# Side chains at the interface of a minibinder and a CDC45-like protein

The target, a CDC45-like protein from Bdelloidea, or possibly one domain of it: MVFIRDLKREFFEFISKQQRRLLVFVHLDVDSLCAWKIFQHLLQCEHIAYTCLPVLYKYDLENGHMQHIHSGIKSIVFINCGSTLDLYDFLSLDSIENNNHNDENNLTLFLLDSLRPIEHRNVYDAKQIRILILPTKIDAEKKRVPQYEELFHEAYDDDDENDNDDSQSDNDEDDDNISMRIESSEAREKRLKRHWLKRRDKALANYYKYRQHSYSSALIMFELAYLLSKDTNEQLWYAIIGVTEQLLHGRIDRDYSSKSCSSSESSTESCAQFER

The starting design, a 69-residue minibinder: GLSLEEREEALKRFMRSFLMDDNPSPADITALYLALLGSDEALYAAAEYADGRISDEEVERRAERIRSQ

Folding the sequences together gives this model.
């Protein structure tokens, strides 16, 4: 799993040691802007060059990546965007990985995204993806993700495989086929594949059942600032604003809405809590 | 006044500008806070500030009034 335990060493110092321009995608919402301002301060303190791009739609990620992949970028940070996408597929990282024999493009992707659930393929990518979370919450987050063996099987885990399925007329056929005890070896393998795929799909349906917001990205960046001894009162203010947006969103958004720029009729009760 | 569509566009422009501003003013941060609050009065004030229709002092005055409610 790709949840990093040490924000200072595995995220900030890792980027600082690359000595390369950092690409940062920032979703246009309040928490994301606050998280960015805290992070921007830290980057400026260490004289790390960066390019910051606004994101409203997923094509903004695609366009920004295309525009900057040839400029020597070694790391990309995603603030409140990207976690719901299969980033390897979406950014065509498979072709880049195939060229790794020449060490030309060892790109690292850092996900700082409060939206849950995280696309499961991102969680199990140990090479290029790192997920930022509060260090004390890593164990809880790991428990929410189905086990690797429930999601991936080298022989059966291929959605592109066009196996002939003799039982397409009988979706609940395991019980109905008890009276047909004699199966060919090929029919048995197809039945085992269908059964495994059914279990995987059920695990995934359960995992993706509810959308939620996790911890404020601004709060996580403030924790990083604190660990680096570079926190300021202005950064604390940004963290408070970002946390308040997440609290408002979580109280109202439990049913079905995705995170977006705040144009919602948010409760004024949460705003009063913020001002305290 | 601003239409709903004009408010949305003004806020989008403000957020992009805020993102790109290395040193936002106190009034810019106040406008971000008003956008967070989301009441009609707060959104209207944030949008008018973002569109340049009210001054730094006026957006701060409106924010203070809204807080006192």
């Amino acid at each position: 799993m790709v949840f990093i335990r040490d924000l200072k060493r595995e995220f900030f110092e890792f980027i600082s040691k690359q000595q390369r321009r950092l690409l940062v995608f920032v979703h246009l919402d309040v928490d994301s802007l606050c998280a960015w301002k805290i992070f921007q301060h830290l980057l400026q303190c260490e004289h790390i060059a960066y390019t910051c791009l606004p994101v409203l739609y997923k094509y903004d990620l695609e366009n920004g990546h295309m525009q900057h992949i040839h400029s020597g970028i070694k790391s990309i940070v995603f603030i409140n965007c990207g976690s719901t996408l299969d980033l390897y597929d979406f950014l065509s990282l498979d072709s880049i990985e195939n060229n790794n024999h020449n060490d030309e493009n060892n790109l690292t992707l850092f996900l700082l995204d409060s939206l849950r659930p995280i696309e499961h393929r991102n969680v199990y990518d140990a090479k290029q993806i790192r997920i930022l979370i509060l260090p004390t919450k890593i164990d809880a987050e790991k428990k929410r993700v189905p086990q690797y063996e429930e999601l991936f099987h080298e022989a059966y885990d291929d959605d592109d495989e066009n196996d002939n399925d003799d039982s397409q007329s009988d979706n609940d056929e395991d019980d109905d086929n008890i009276s047909m005890r004699i199966e060919s070896s090929e029919a048995r393998e197809k039945r085992l594949k269908r059964h495994w795929l059914k279990r995987r799909d059920k695990a995934l349906a359960n995992y993706y059942k509810y959308r939620q917001h996790s911890y404020s990205s601004a709060l996580i960046m403030f924790e990083l600032a604190y660990l680096l001894s570079k926190d300021t009162n202005e950064q604390l203010w940004y963290a408070i604003i970002g946390v308040t947006e997440q609290l408002l969103h979580g109280r109202i958004d439990r049913d079905y809405s995705s995170k977006s720029c705040s144009s919602s009729e948010s409760s004024t009760e949460s705003c009063a809590q913020f001002e305290r | 006044g601003l239409s709903l569509e004009e408010r949305e566009e003004a806020l989008k422009r403000f957020m992009r500008s805020f993102l790109m501003d290395d040193n936002p003013s106190p009034a810019d941060i106040t406008a971000l806070y008003l956008a967070l609050l989301g009441s009609d009065e707060a959104l209207y004030a944030a949008a008018e500030y973002a569109d340049g229709r009210i001054s730094d002092e006026e957006v701060e005055r409106r924010a203070e009034r809204i807080r006192s409610q």

The target site is largely helical. One helix presents Val30, Leu33, Trp36 and Lys37, with Val26, Leu28, Cys52, Pro54 and Leu56 on nearby strands and loops. Another helical stretch runs from Glu234 to Leu248.

All structures and binding effects described here are predicted by computer rather than measured. Each trial is compared with the parent sequence, meaning the best design up to that point.

## The contact faces of binder helices 1 and 2

Problem: In binder helix 2, Leu32 rests against target Val30, and Tyr33 against target Phe274. Is predicted binding impaired by L32E+Y33R?

Solution: Yes, severely, and the starting design remains the parent sequence. No reliable bound structure emerges. Burying new charges against nonpolar side chains is probably costly, but the two changes cannot be judged separately.

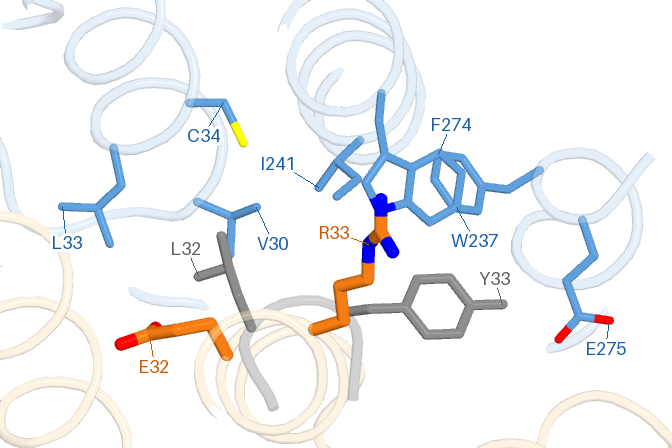
L32E+Y33R near target Val30, Leu33, Trp237 and Phe274, with old side chains in gray, new ones in orange and target residues in blue. Throughout, dashed lines are the polar contacts of just the one model drawn; some don't hold up in repeat predictions, and the text doesn't count them.

Problem: Lys12, in binder helix 1, has no steady contact with the target. Is the effect of K12L on affinity enhancing, neutral or detrimental?

Solution: Strongly enhancing in the prediction, and K12L enters the parent sequence. The new leucine lies against target Leu56, probably extending the hydrophobic interface to a spot that suits a charged lysine poorly.

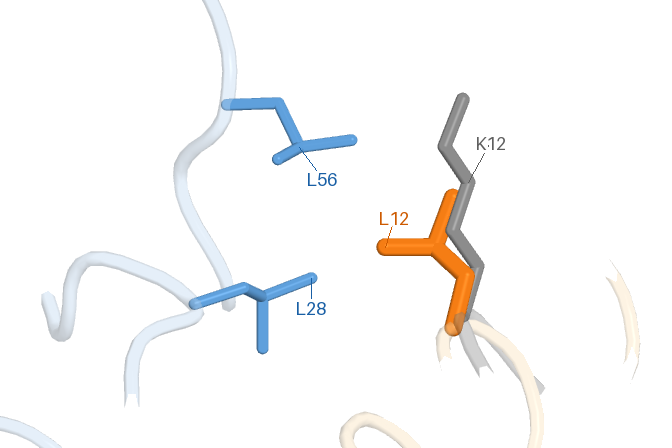
K12L beside target Leu28 and Leu56.

Problem: Ala35, in binder helix 2, makes no consistent target contact. State whether A35M is favourable or unfavourable for binding.

Solution: Favourable, as modelled, and it is carried forward. Met35 just grazes target Val30, while binder Leu36 loses its contact with that residue. A larger nonpolar side chain may cover Val30 better, though so light a touch hardly explains the gain.

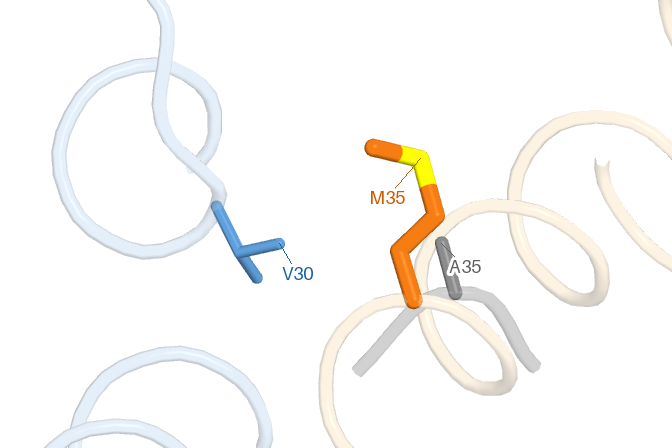
A35M next to target Val30.

Problem: Leu36, in binder helix 2, meets target Ile241, Thr244, Glu245 and Leu248, and has a backbone hydrogen bond with target His249. Does L36Q impair binding?

Solution: Not at all; predicted binding is enhanced, and the parent sequence takes on L36Q. Gln36 keeps target Ile241, Thr244 and Glu245, gives up Leu248 and His249, and reaches Val30. This partly polar patch may be a poor match for a bulky, branched hydrocarbon.

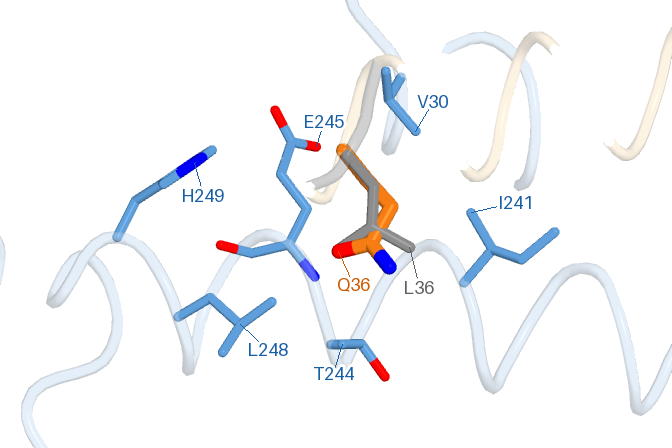
L36Q among target Val30, Ile241, Thr244, Glu245, Leu248 and His249.

## The loop after binder helix 1 and the flanking helices

Problem: Binder Met20, at the end of helix 1, brushes target Cys52 and Pro54, while binder Leu37 in helix 2 brushes target Leu248. Classify M20G+L37T: enhancing, neutral or detrimental?

Solution: Detrimental to computed affinity, so neither change is kept. Gly20 forms backbone hydrogen bonds with target Lys37 and Gln40, and Thr37 still grazes Leu248. Binder residues 19 and 21 lose their backbone bonds with Lys37 as the loop forms others. Glycine may loosen the helix end, but threonine, also a modest helix former, could share the blame.

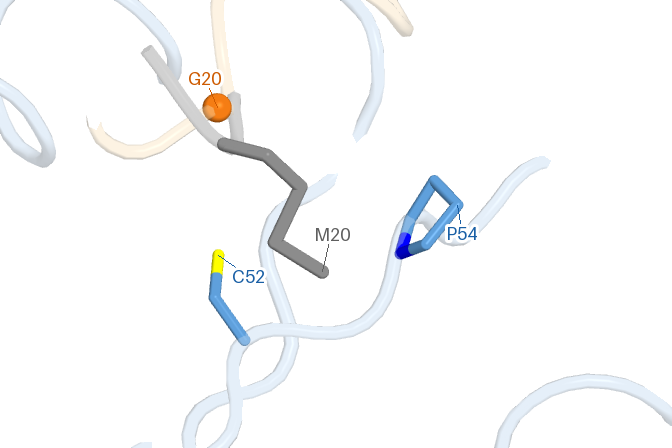
M20G beside target Cys52 and Pro54.

Problem: Asp21, in the binder loop, has a backbone hydrogen bond with target Lys37. Is D21G favourable or unfavourable for binding?

Solution: Neither; it looks neutral in the prediction, and the parent sequence stands. Gly21 keeps that bond and adds one with target Gln40. Nearby gains and losses may cancel: binder Asp22 bonds to target Gln44, for example, while binder Phe18 loses target Tyr238.

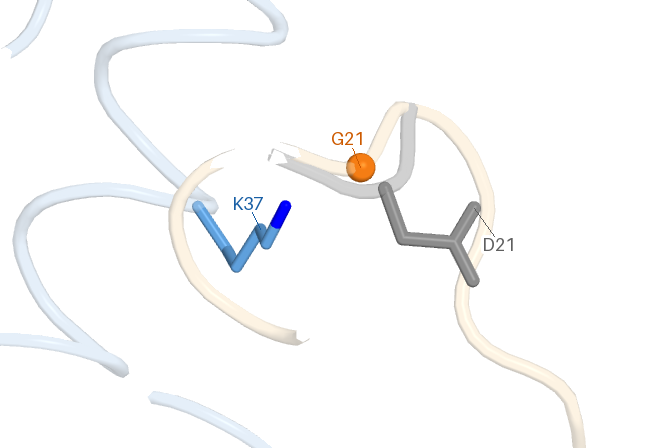
D21G next to target Lys37.

Problem: Binder Leu32 sits against target Val30 from helix 2. Is binding impaired by L32A?

Solution: Yes, predicted binding is greatly impaired, and the change is rejected. The variant cannot be placed on the target with confidence. Alanine adds no charge and suits helices, so the likely cause is lost hydrophobic bulk.

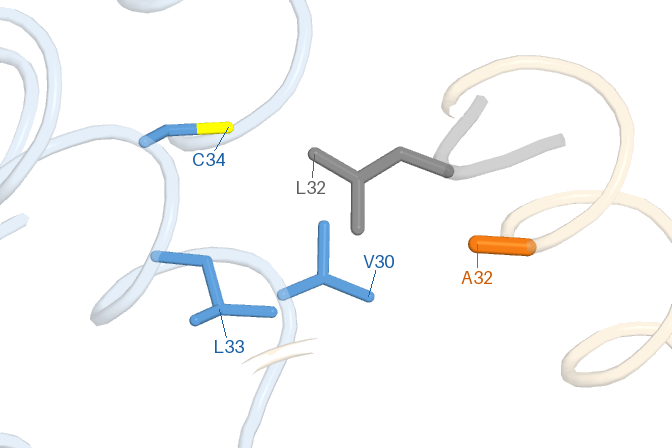
L32A facing target Val30, Leu33 and Cys34.

Problem: Phe18, in binder helix 1, contacts target Leu33, Lys37 and Tyr238, and has a backbone hydrogen bond with Lys37. Classify the effect of F18H on affinity: enhancing, neutral or detrimental?

Solution: Highly detrimental, as computed, so Phe18 stays. The model settles on no dependable complex. Histidine is also aromatic, but its smaller, more polar ring probably cannot replace a phenyl ring among these side chains.

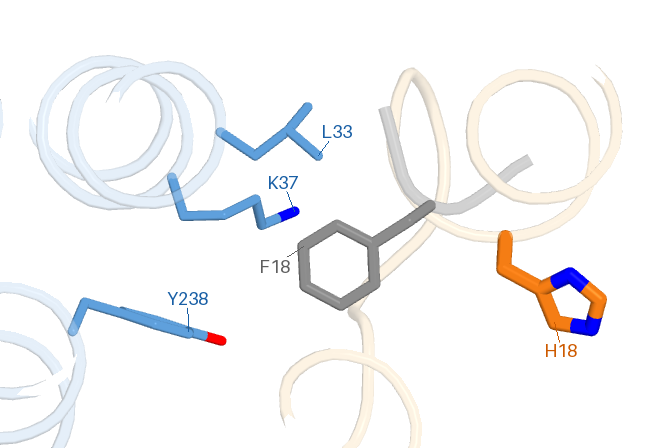
F18H among target Leu33, Lys37 and Tyr238.

Problem: D21N removes the charge from binder Asp21, the loop residue bonded to target Lys37. State whether it is favourable or unfavourable.

Solution: Neither; modelled binding is about the same, and the change is not adopted. Asn21 makes the same backbone hydrogen bond, suggesting that the negative charge contributes little despite the neighbouring lysine.

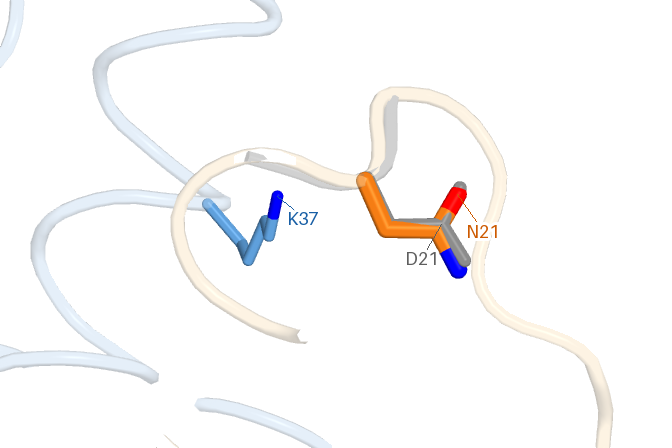
D21N beside target Lys37.

Problem: D21E keeps the charge of binder Asp21 but lengthens the side chain near target Lys37. Is binding impaired?

Solution: No, it is predicted to be preserved, and the parent sequence keeps Asp21. The backbone bond persists, although binder Gln36 loses touch with target Val30. Aspartate, glycine, asparagine and glutamate all fare alike, as might be expected of a contact made through the backbone.

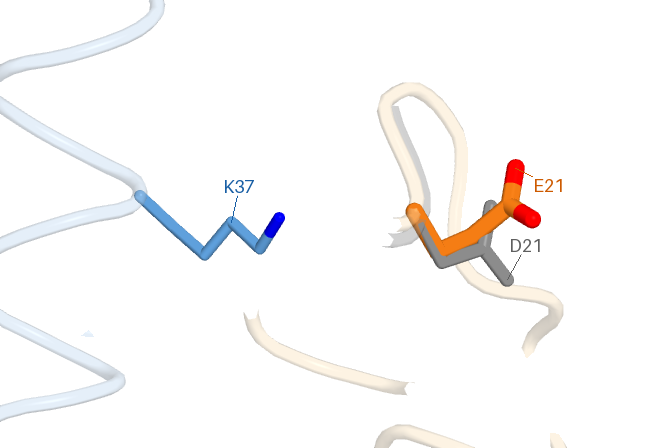
D21E near target Lys37.

## Binder helix 2 and the target helices opposite

Problem: Binder Gln36 contacts target Val30, Ile241, Thr244 and Glu245, whereas Tyr44 in binder helix 3 has no steady target partner. Is Q36A+Y44D enhancing, neutral or detrimental?

Solution: Enhancing, by prediction, and both changes join the parent sequence. Ala36 touches only Thr244 and Glu245, and Asp44 makes no lasting contact, so the contacts do not explain the gain. A small, helix-favouring residue may fit position 36 better than glutamine or leucine, but Y44D could also be responsible.

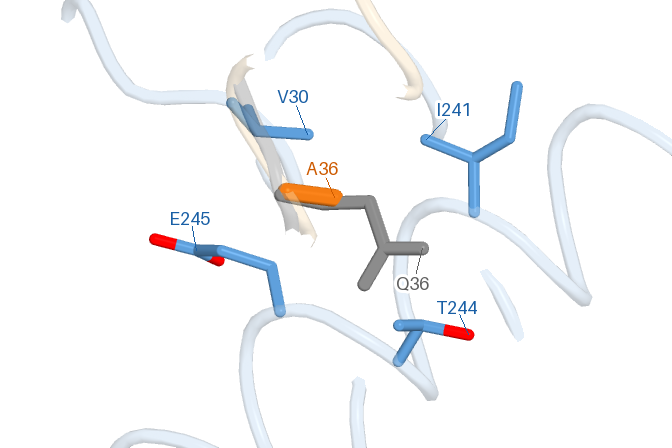
Q36A facing target Val30, Ile241, Thr244 and Glu245.

Problem: In binder helix 2, Ile29 lies against target Glu234 and Tyr238, and Met35 now rests on target Val30. State whether I29E+M35V is favourable or unfavourable.

Solution: Neither; the computed effect looks neutral, and the pair is set aside. Glu29 contacts target Trp237 and Tyr238 and hydrogen-bonds to the latter, but comes close to the like charge of Glu234. Val35 still covers Val30, and binder Leu32 gains target Ile241. Repulsion may offset the added contacts.

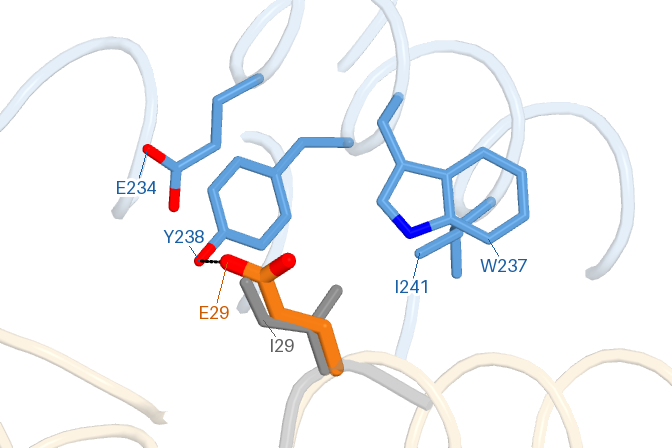
I29E among target Glu234, Trp237, Tyr238 and Ile241.

Problem: Gly38, in the loop after binder helix 2, has no regular contact with the target. Is binding impaired by G38L?

Solution: No, modelled binding is preserved, with no change to the parent sequence. Leu38 reaches target Leu248 and His249. These contacts may be too exposed to add much, or losing the flexible glycine may cancel their benefit.

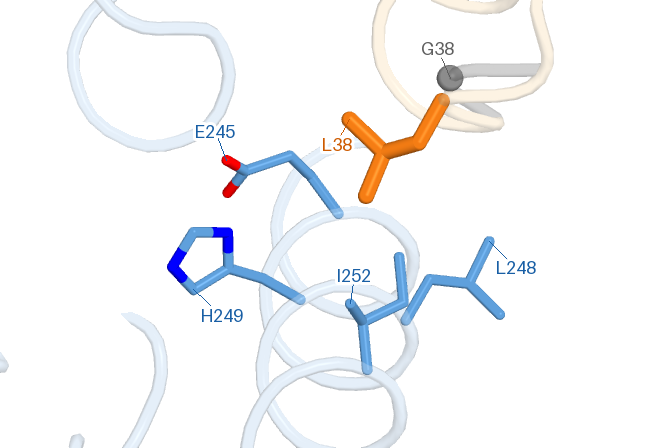
G38L near target Glu245, Leu248, His249 and Ile252.

## The hydrophobic patch and the binder's periphery

Problem: In binder helix 1, Met15 touches target Leu28, Asp29 and Leu33. Binder Leu19 nestles among target Val26, Leu33, Trp36, Cys52 and Pro54, with a backbone hydrogen bond to Lys37. Classify M15I+L19S: enhancing, neutral or detrimental?

Solution: Sharply detrimental in the prediction, and both changes are discarded. No trustworthy bound arrangement is found. Small, polar serine probably leaves the hydrophobic pocket unfilled, and branched isoleucine may fit worse than flexible methionine, but this trial does not separate the two.

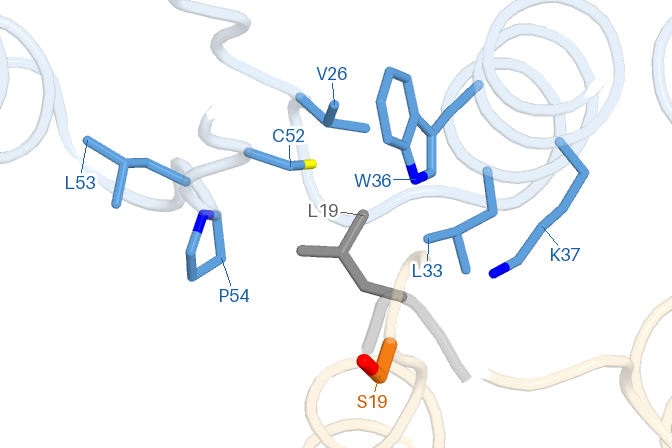
L19S surrounded by target Val26, Leu33, Trp36, Cys52 and Pro54.

Problem: Arg16, in binder helix 1, leans on target Leu28. Is R16I favourable or unfavourable for binding?

Solution: Neither; it is predicted to be neutral, and Arg16 remains. Ile16 also meets Leu28, while binder Leu32 loses contact with target Leu33. The hydrocarbon portion of arginine probably already supplies what isoleucine offers.

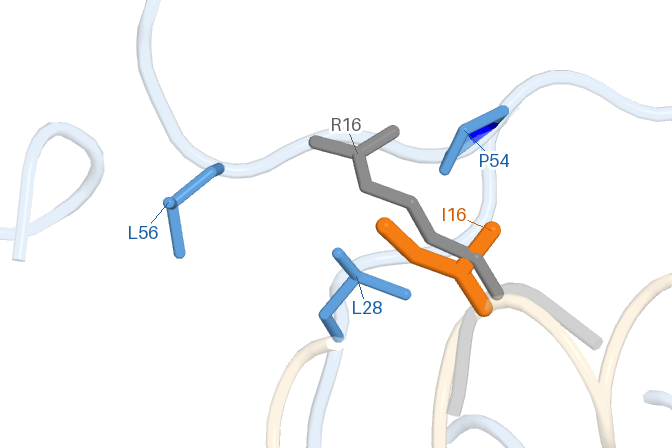
R16I beside target Leu28, Pro54 and Leu56.

Problem: In the present parent sequence, binder Leu32 contacts target Val30, Leu33 and Cys34. Does L32V impair binding?

Solution: No, computed binding is preserved, though leucine is retained. Val32 touches only Val30. Set beside the alanine result, this suggests that the position needs some nonpolar bulk and that valine provides enough, although the two trials have different parent sequences.

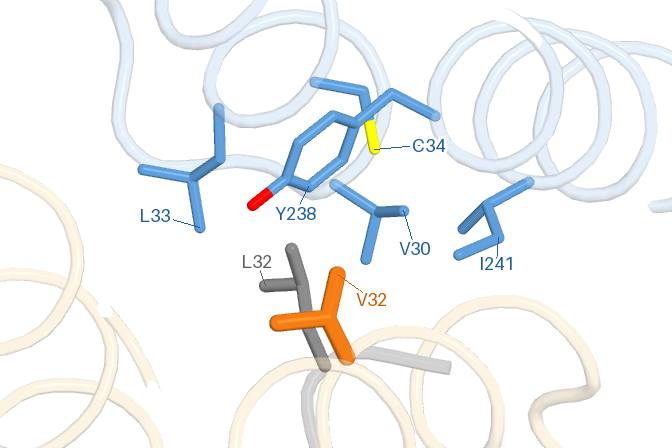
L32V among target Val30, Leu33, Cys34, Tyr238 and Ile241.

Problem: Asp56 and Arg67, in binder helix 4, both lack steady target contacts. Is the effect of D56S+R67V enhancing, neutral or detrimental?

Solution: Neutral, as modelled, and the parent sequence is unchanged. Neither new residue engages the target consistently, which probably explains the outcome. Binder Leu32 loses its contact with target Leu33 at no evident cost.

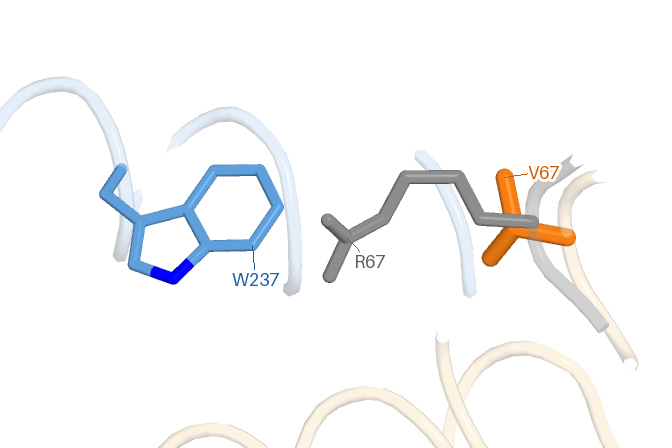
R67V shown with target Trp237.

## The whole interface

The best design of the series differs from the start by K12L+A35M+L36A+Y44D and is predicted to bind far better, with a confidently modelled interface.

Its sequence: GLSLEEREEALLRFMRSFLMDDNPSPADITALYLMALGSDEALDAAAEYADGRISDEEVERRAERIRSQ

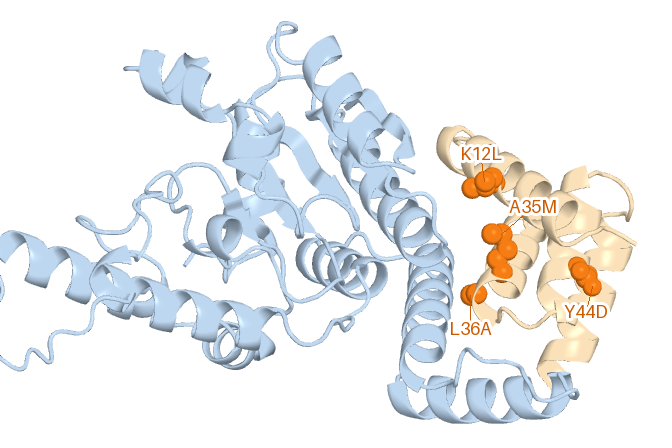
The whole complex, with the target in pale blue, the binder in pale orange and the side chains that differ from the start as orange spheres.

The predictions favour a binder that presents a hydrophobic face across two helices. On helix 1, that means a phenyl ring at position 18 against target Leu33, Lys37 and Tyr238, and a leucine at 12 to reach target Leu56. Binder Met15 and the pocket-filling Leu19 appear important too, though they are tested only together.

On binder helix 2, the predictions favour leucine or valine at 32 and a nonpolar side chain such as methionine at 35, both over target Val30. Position 36, opposite target Thr244 and Glu245, does better with glutamine than leucine, and better again with alanine when binder Asp44 accompanies it. Binder positions 16, 21 and 38 tolerate the substitutions tried, as do 29, 56 and 67 in paired changes, so extra contacts there do not guarantee a gain.

The predictions argue against cutting binder position 32 down to alanine or placing histidine at 18. They also disfavour charging 32 and 33 together, combining isoleucine at 15 with serine at 19, and pairing glycine at 20 with threonine at 37.